# Editing a minibinder against the C-terminal region of a TonB protein

The target was the C-terminal region of a TonB protein from Chitinophaga.

Target sequence: MNVFTQVDHMPEYPGGKAALAKFLVKNFRYPEQEQFQATFFCRFVIDTTGKVIAAGILNKSLAEWSPAERALVNAVTKMPKWKPGSCAGKVVPVLFVLPLRL

Starting minibinder: NEVNFVKSLFPPFEVKMLAPKLNEEERKIKEKFERLKNEYQEKLKRGEKITEKEMEEFKDVAIQLIDVYDRKYRELQ

This is the structural model for those sequences.
């Protein structure tokens, strides 16, 4: 599967950035306390139907994910369909990186 | 913890150089958010837990404030 990183129209979460923020507030359950990972780089693909697939943490295998990272990936997999991205009038799958800095 | 995570989501709407002008009701929501944030951060520093009810209240106020900023920035478009 050819996954694009730059396109004419990026995928859009239904309801925009505010809705995305509210979704994360509601669905991301931080499992523990303290030893914070200050920055998260969740990555996933929005496919041509708008479905979130291949969710993970950038440059880490599953065995390397922290509990907080697993919780973030879990929240991301629960997202509703996005508006898919497009390039040159054609809907394409797009890699989305969601950086969260605390 | 979730308090810091919720806080980290807010600047997406404030990054645009100008803070929007809030009316009285909107300002009260922002003030409540800041008060709860500070209160819960102080509890965490003391080793105290944030109850599920307290966290849900904080999340509800955060959602209200997200809606305030979303509406204000849409008005600027």
């Amino acid at each position: 599967m050819n996954v694009f990183t730059q396109v004419d129209h990026m995928p859009e979460y239904p309801g925009g950035k505010a809705a995305l923020a509210k979704f994360l507030v509601k669905n991301f359950r931080y499992p523990e306390q303290e030893q914070f990972q200050a920055t998260f780089f969740c990555r996933f693909v929005i496919d041509t139907t708008g479905k979130v697939i291949a969710a993970g943490i950038l440059n880490k295998s599953l065995a390397e994910w922290s509990p907080a990272e697993r919780a973030l990936v879990n929240a991301v997999t629960k997202m509703p369909k996005w508006k898919p991205g497009s390039c040159a009038g054609k809907v394409v799958p797009v890699l989305f990186v969601l950086p969260l800095r605390l | 913890n979730e308090v810091n995570f919720v806080k980290s989501l807010f600047p997406p709407f404030e990054v645009k150089m100008l803070a929007p002008k809030l009316n009285e009701e909107e300002r009260k929501i922002k003030e409540k958010f800041e008060r709860l944030k500070n209160e819960y951060q102080e509890k965490l520093k003391r080793g105290e837990k944030i109850t599920e009810k307290e966290m849900e209240e904080f999340k509800d106020v955060a959602i209200q404030l997200i809606d305030v900023y979303d509406r204000k920035y849409r008005e600027l478009q």

All structures and binding effects described here were predicted rather than measured, and they may be mistaken.

1. Carrying Glu2Ile, Ser8Gln and Leu9Phe, the modelled complex appeared far more stable than that of the starting design. Binder Leu9 had rested on target Leu24 and Val25, and the larger Phe9 also reached target Ala21 and Leu100. Binder Ser8 had touched target Leu102, whereas Gln8 lay along target Leu100 and Arg101 and hydrogen-bonded to the Arg101 backbone. Replacing binder Glu2 gave up a salt bridge to target Arg29 and contact with Tyr30, and binder Phe13 left target Lys17 and Ala18. Fuller coverage of the hydrophobic patch and the new hydrogen bond plausibly outweighed those losses, though no edit could be credited alone. This variant became the current lead.

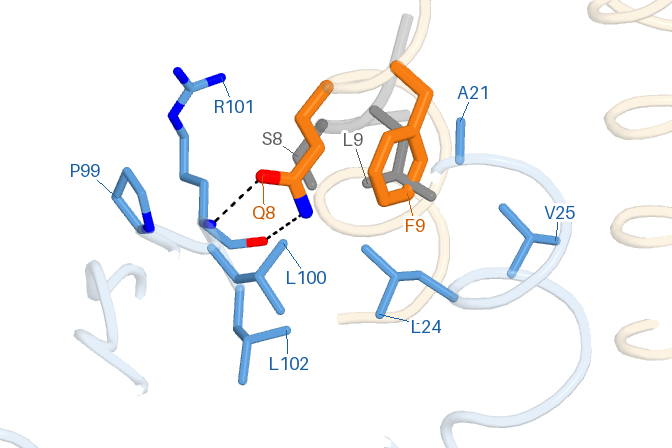
Leu9Phe and Ser8Gln, with old side chains in gray and new ones in orange, beside target residues in blue, including Ala21, Leu24, Val25, Leu100 and Arg101. These views use one predicted model apiece and draw its polar contacts as dashes; the discussion ignores those that don't recur across predictions.

2. After Lys49His and Asp67Tyr, predicted binding deteriorated sharply. Binder Asp67 had formed a salt bridge with target Lys22, while binder Lys49, in a loop, had made no lasting contact. The variant could not be placed reliably on the target. Trading a complementary charge for a bulky neutral ring was the likelier cause, and both edits were dropped.

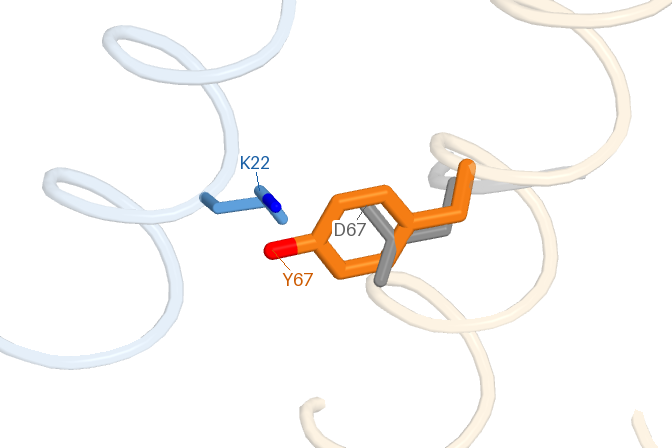
Asp67Tyr beside target Lys22, with the variant overlaid on the earlier design's pose.

3. The Leu22Phe variant was predicted to bind the target better. Binder position 22 lay in a loop, and neither side chain made a persistent contact with the target, so the contacts did not explain the gain. Phe22 joined the earlier edits in the current lead.

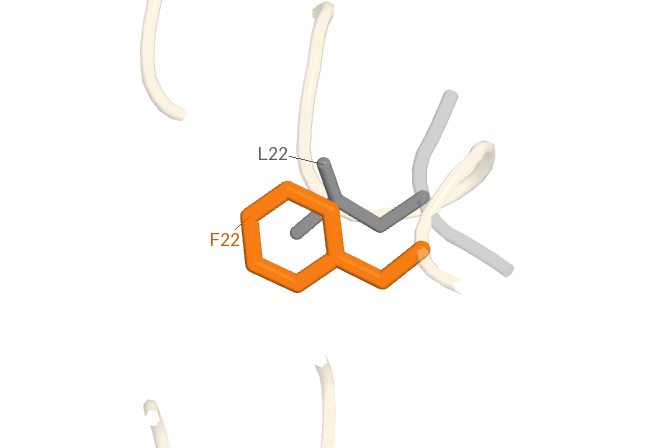
Leu22Phe on the binder, with no target residue near enough to draw.

4. With Lys7Gly and Glu25Ser, the computed complex appeared less stable than the current lead. Neither binder position, in helices 1 and 3 respectively, engaged the target before or after. The binder nevertheless moved: its Val6 and Phe9 left target Val25, while its Leu44 and Met55 met target Phe36 and Tyr30. Glycine and serine favor helices less than the residues they replaced, which may have loosened the scaffold. Neither was kept.

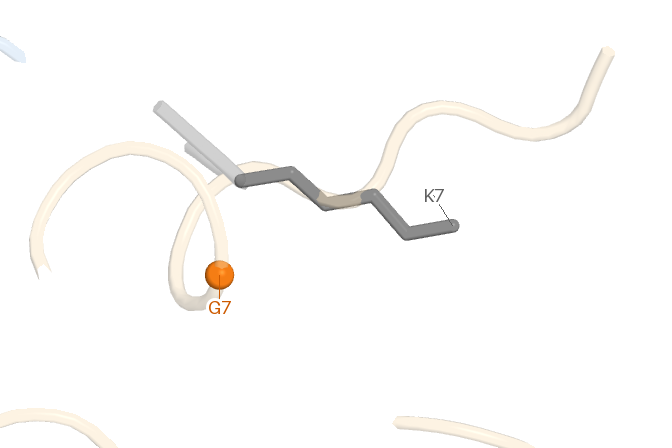
Lys7Gly, with the old binder overlaid on the new pose and no target residue within drawing range.

5. Modelled binding deteriorated greatly after Val3Pro and Asn4Asp. In helix 1, binder Asn4 had only grazed target Gln37, whereas Asp4 lay against target Arg101. Binder position 3 stayed clear of the target. The binder settled differently, with its Phe5 losing target Leu24 and Phe28 and its Val6 losing target Val25. New contacts from helix 4 apparently did not make up for this hydrophobic packing, and the pair was discarded.

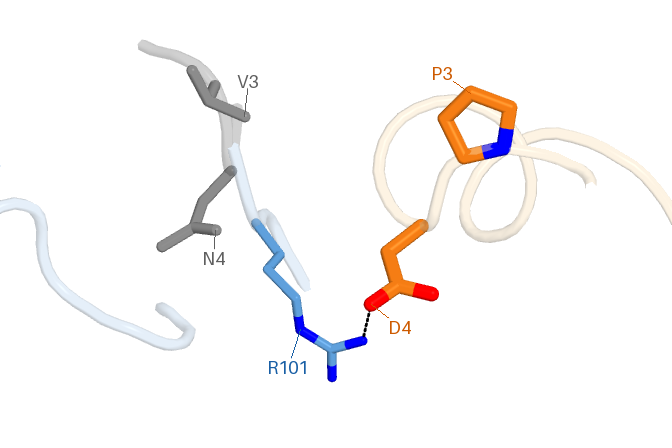
Asn4Asp and Val3Pro near target Arg101, with the old binder overlaid on the new pose.

6. The Phe5Asn and Val6Leu variant was expected to bind far worse. Binder Phe5 had nestled among target Leu24, Val25, Phe28 and Leu102, with binder Val6 also touching Val25. No dependable arrangement emerged for the variant, and it was set aside. A small polar amide is a poor substitute for a ring on such a nonpolar surface, although the larger Leu6 may have contributed.

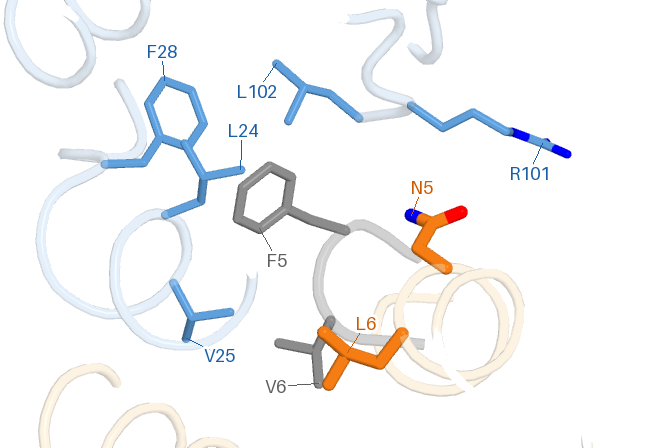
Phe5Asn and Val6Leu on the earlier design's pose, with target Leu24, Val25, Phe28, Arg101 and Leu102.

7. Carrying Ile2Phe, Asn4Asp and Ile63Asp, the predicted complex appeared much less stable, and its geometry was uncertain. In the current lead, binder Ile2 touched target Tyr30, and binder Ile63, in helix 4, lay against target Lys22, Val25 and Lys26. An aspartate might seem suited to those lysines, but lysine stems are hydrophobic, and a charge next to Val25 could be costly to bury. That possibility could not be separated from the helix 1 edits, and none was retained.

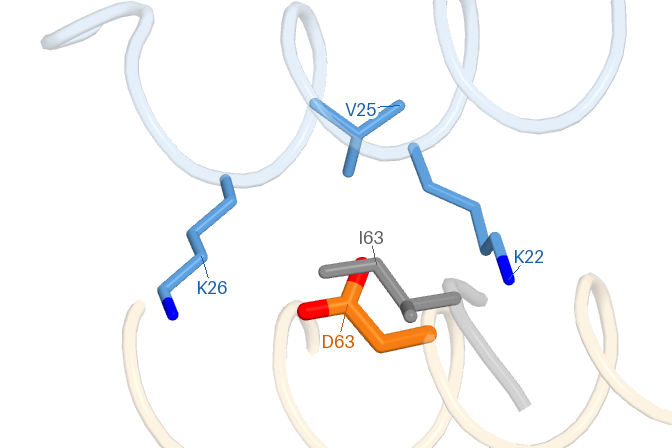
Ile63Asp on the earlier design's pose, with target Lys22, Val25 and Lys26.

8. After Asn4Asp alone, computed binding deteriorated severely. Binder residue 4 exchanged a glancing contact with target Gln37 for one with target Arg101, and the binder was displaced. As in variant 5, its Phe5 lost target Leu24 and Phe28 and its Val6 lost target Val25, while its Met55 found target Tyr30. The added charge may have drawn helix 1 out of its seat. Even a residue at the rim could thus alter the central packing, and the current lead kept Asn4.

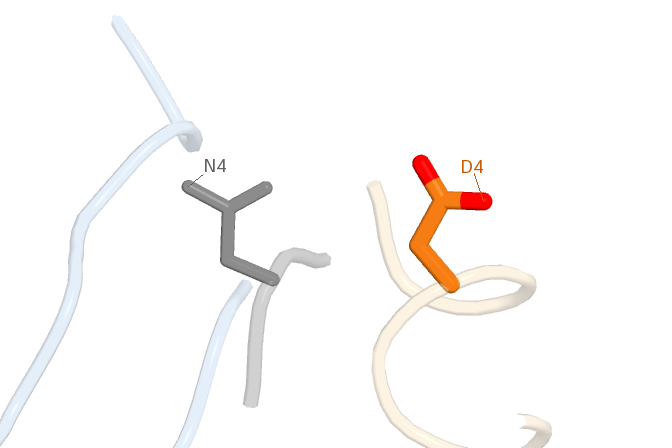
Asn4Asp, with the old binder superimposed on the new pose and no target residue close enough to show.

9. The Asn4Lys and Asp70Phe variant was predicted to bind far worse. Binder Asp70, in helix 4, had sat against target Ala18, and the variant had no well-defined position on the target. A large ring may have crowded that spot, or binder position 4 may have tolerated a positive charge no better than a negative one. Both edits were left behind.

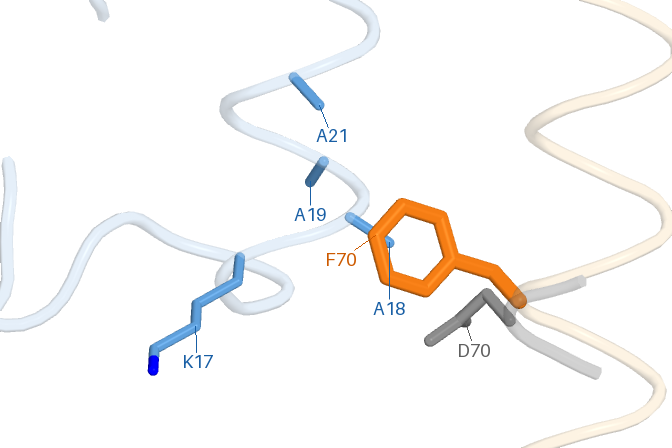
Asp70Phe on the earlier design's pose, with target Lys17, Ala18, Ala19 and Ala21.

10. With Phe9Trp, Ile50Leu and Asp70Gln, the modelled complex appeared far less stable. Binder Phe9 had covered target Ala21, Leu24, Val25 and Leu100, binder loop residue Ile50 had brushed target Glu32, and binder Asp70 had met target Ala18. Tryptophan may have been too large for the site that held phenylalanine, but simultaneous edits and an unreliable structure left the cause open. The current lead stood.

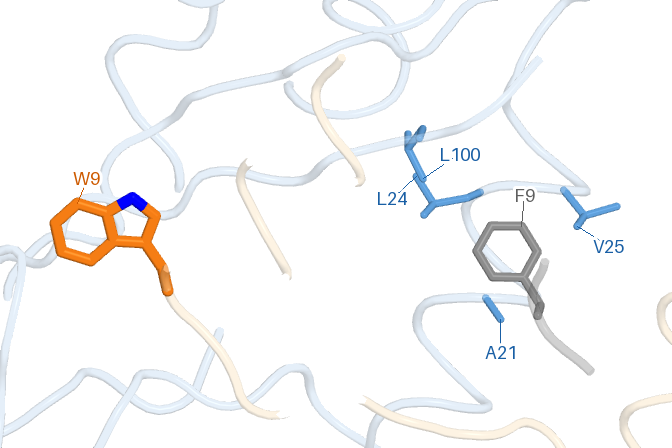
Phe9Trp on the earlier design's pose, with target Ala21, Leu24, Val25 and Leu100.

11. Predicted binding deteriorated steeply after Phe5Leu, Asp67Glu and Asp70Asn, and no convincing complex was found. Each edit was chemically conservative. Yet leucine lacks the broad flat face that binder Phe5 had offered the hydrophobic patch, glutamate is longer than the aspartate that had paired with target Lys22, and asparagine removed a charge near target Ala18. Shape and reach may therefore have mattered as well as chemical class. None was carried forward.

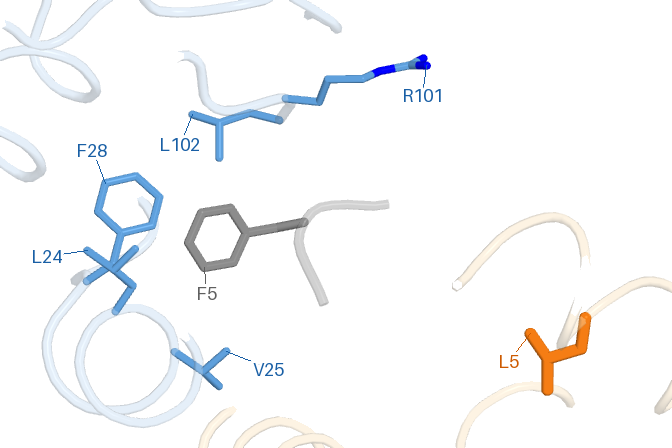
Phe5Leu on the earlier design's pose, among target Leu24, Val25, Phe28, Arg101 and Leu102.

12. The Val3Pro variant was expected to bind worse. Binder Val3 had made no stable contact, and Pro3 only skimmed target Arg101. The binder again moved, bringing its Gln41 and Leu44 onto target Phe36 while its Phe5, Val6 and Gln8 lost packing against target Phe28, Val25 and Arg101, respectively. Proline's constrained backbone may have reshaped the start of helix 1. The predicted cost was smaller than for Asn4Asp, but Val3 stayed.

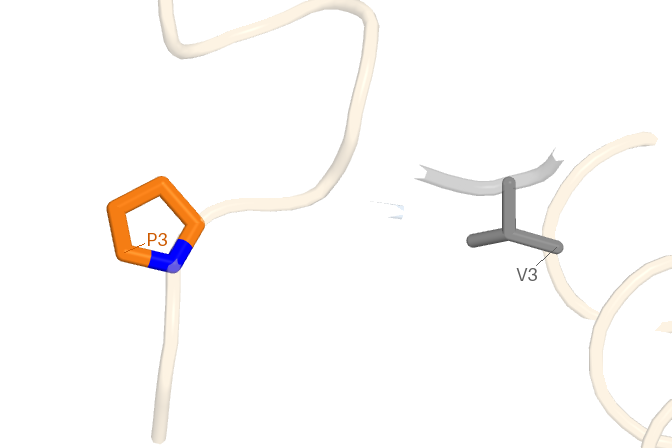
Val3Pro, with the old binder overlaid on the new pose and no target residue near enough to include.

13. Carrying Ile2Phe, Phe5Ala and Ile63Tyr, the computed complex appeared far less stable. Alanine removed the binder's ring from the patch around target Leu24 and Phe28, while the other edits put rings where binder isoleucines had met target Tyr30 and target Lys22, Val25 and Lys26. The new contacts were too uncertain to read, but aromatic bulk at these other positions evidently gave no rescue. The variant was dropped.

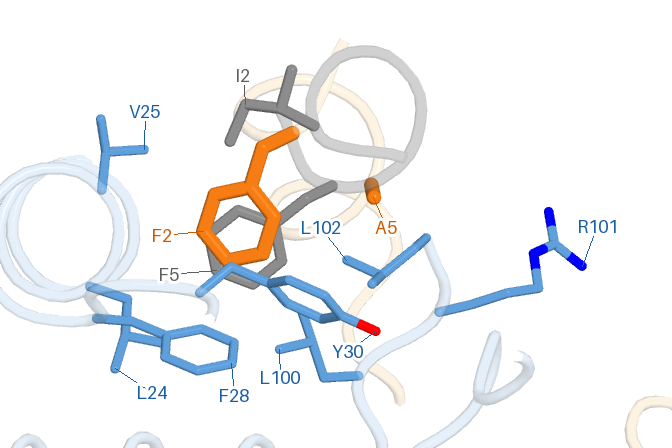
Phe5Ala and Ile2Phe, with target residues including Leu24, Val25, Phe28, Tyr30 and Leu102.

14. After Asp67Tyr and Arg74Thr, modelled binding deteriorated greatly, leaving the binder's placement unresolved. Binder Arg74, in helix 4, had not engaged the target, whereas binder Asp67 had paired with target Lys22. Asp67Tyr had fared just as badly with a different partner in variant 2, which strengthened the inference that the salt bridge, or a compact side chain there, mattered. The current lead was unchanged.

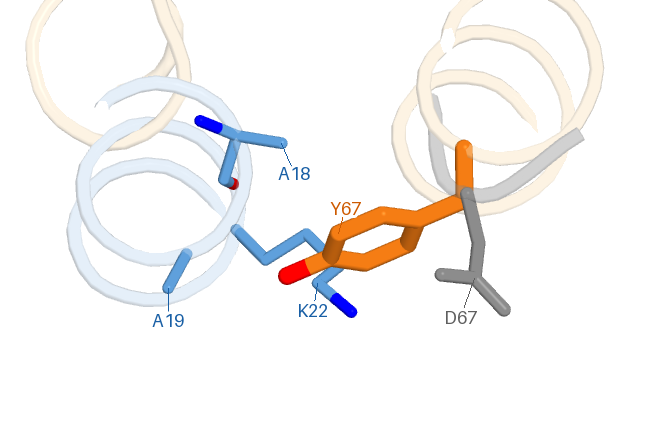
Asp67Tyr on the earlier design's pose, with target Ala18, Ala19 and Lys22.

15. The Glu14Met and Glu52Ser variant was predicted to bind better. Binder Glu52, in helix 4, had made no lasting contact, but Ser52 hydrogen-bonded to target Glu32. A hydroxyl can donate to a carboxylate that another glutamate would repel. Binder Ile66 also gained contact with target Ala18, while binder Val6 lost target Val25. Binder position 14, in helix 2, stayed off the interface, so Ser52 offered the more direct explanation, though it was not tested alone. Both edits entered the current lead.

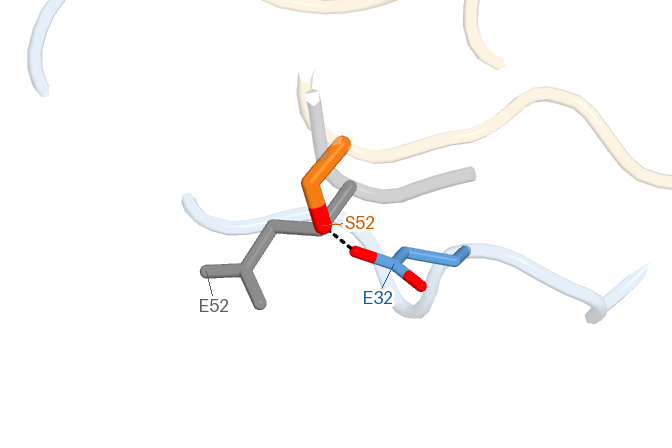
Glu52Ser beside target Glu32.

16. With Gln8His, the predicted complex appeared much less stable. Binder Gln8 had hydrogen-bonded to the backbone of target Arg101, whereas His8 bonded to that of target Pro99 and lay against Pro99 and Leu100. Binder Phe9 picked up target Lys17 but lost Val25. The shorter, stiffer histidine may have favored a different alignment along the target strand, at the expense of neighboring hydrophobic packing. Gln8 was retained.

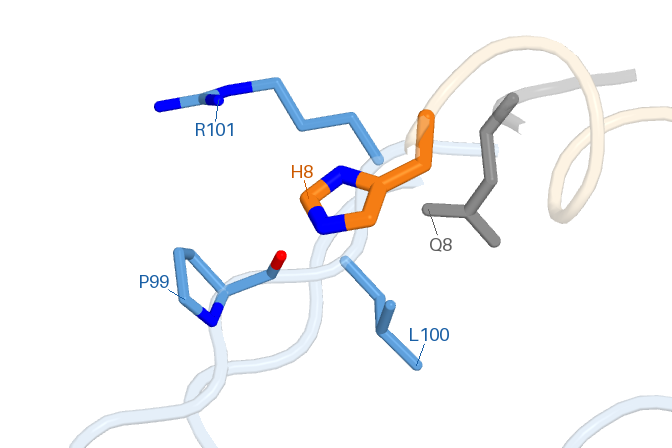
Gln8His alongside target Pro99, Leu100 and Arg101.

17. Computed binding deteriorated after Lys49Gln, Ile50Thr and Asp70Asn. In the current lead, binder Lys49 leaned on target Gln33, but Gln49 only grazed target Glu32, and binder position 50 made no firm contact either way. Binder Asn70 still met target Ala18, although binder Ile66 no longer did. These modest changes did not single out a cause, and the edits were not adopted.

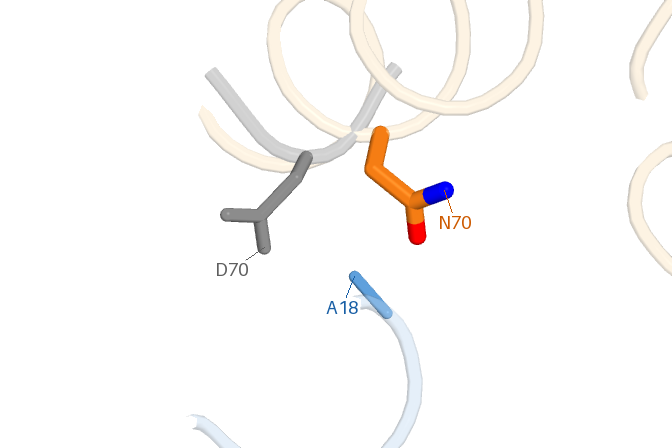
Asp70Asn next to target Ala18.

18. The Phe5Gln and Ile50Val variant was expected to bind far worse. Binder Gln5 kept contact with target Leu102 but lost Leu24, Val25 and Phe28, while neither Ile50 nor Val50 engaged the target. Loss of the ring's hydrophobic packing was the likely cause, consistent with every other variant that replaced binder Phe5. Neither edit was kept.

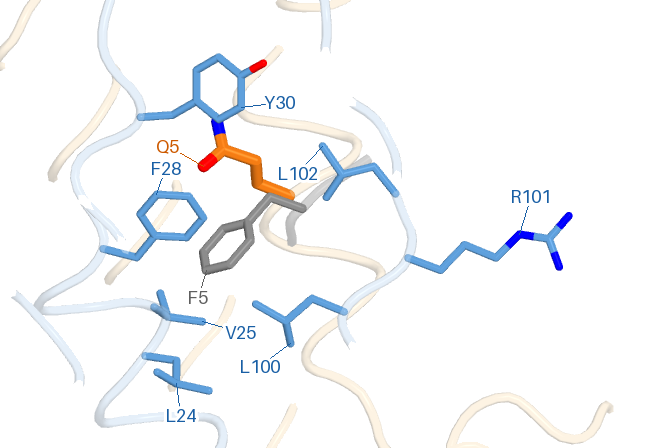
Phe5Gln, with target residues including Leu24, Val25, Phe28 and Leu102.

19. Carrying Glu48Gln and Lys59Ile, the modelled complex appeared far less stable, with no trustworthy geometry. Binder Glu48 had sat in a loop without a regular target contact. Binder Lys59, in helix 4, had both rested on target Val25 and hydrogen-bonded to the backbone of target Phe28. Isoleucine offers a nonpolar surface but no side-chain donor, which plausibly explained the decline. The edits were discarded.

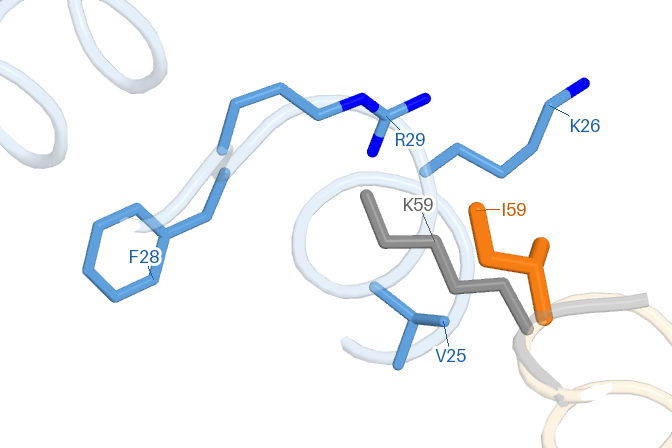
Lys59Ile near target Val25, Lys26, Phe28 and Arg29.

The best design overall was variant 15, which carried Glu2Ile, Ser8Gln, Leu9Phe, Glu14Met, Leu22Phe and Glu52Ser. It was predicted to bind far better than the starting design, and its interface was modelled with confidence.

Final minibinder: NIVNFVKQFFPPFMVKMLAPKFNEEERKIKEKFERLKNEYQEKLKRGEKITSKEMEEFKDVAIQLIDVYDRKYRELQ

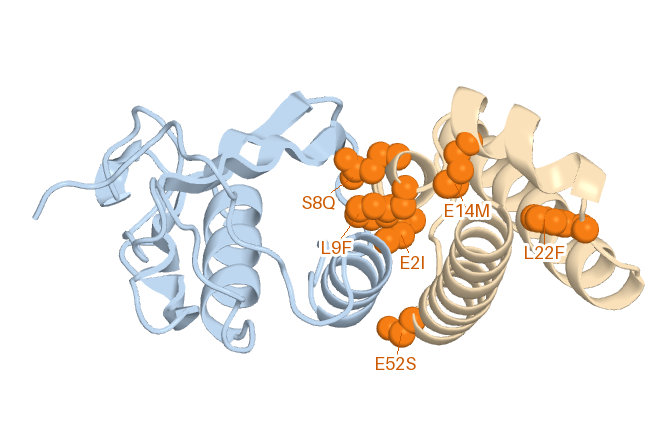
The whole final complex, with the target in pale blue, the binder in pale orange and the side chains that differ from the start as orange spheres.

The predictions favored a binder that covered the target's hydrophobic patch of Ala21, Leu24, Val25, Phe28, Leu100 and Leu102 with phenylalanines at positions 5 and 9, while a glutamine at position 8 reached the backbone of target Arg101. On binder helix 4, they favored keeping aliphatic Ile63 and Ile66 against the target helix, the long donor Lys59 at the backbone of target Phe28, acidic Asp67 opposite target Lys22 and compact Asp70 beside target Ala18. A small donor, binder Ser52, appeared to suit target Glu32. Many of these preferences were inferred from edits made together.

The predictions disfavored variants with smaller or polar residues at binder position 5, tryptophan at 9, isoleucine at 59, aspartate or tyrosine at 63, or replacements for the aspartates at 67 and 70. The clearest warnings came from the edits tested alone in helix 1, namely Val3Pro, Asn4Asp and Gln8His. Each gained new contacts but disturbed the packing of binder Phe5 or Phe9, and each lowered predicted binding.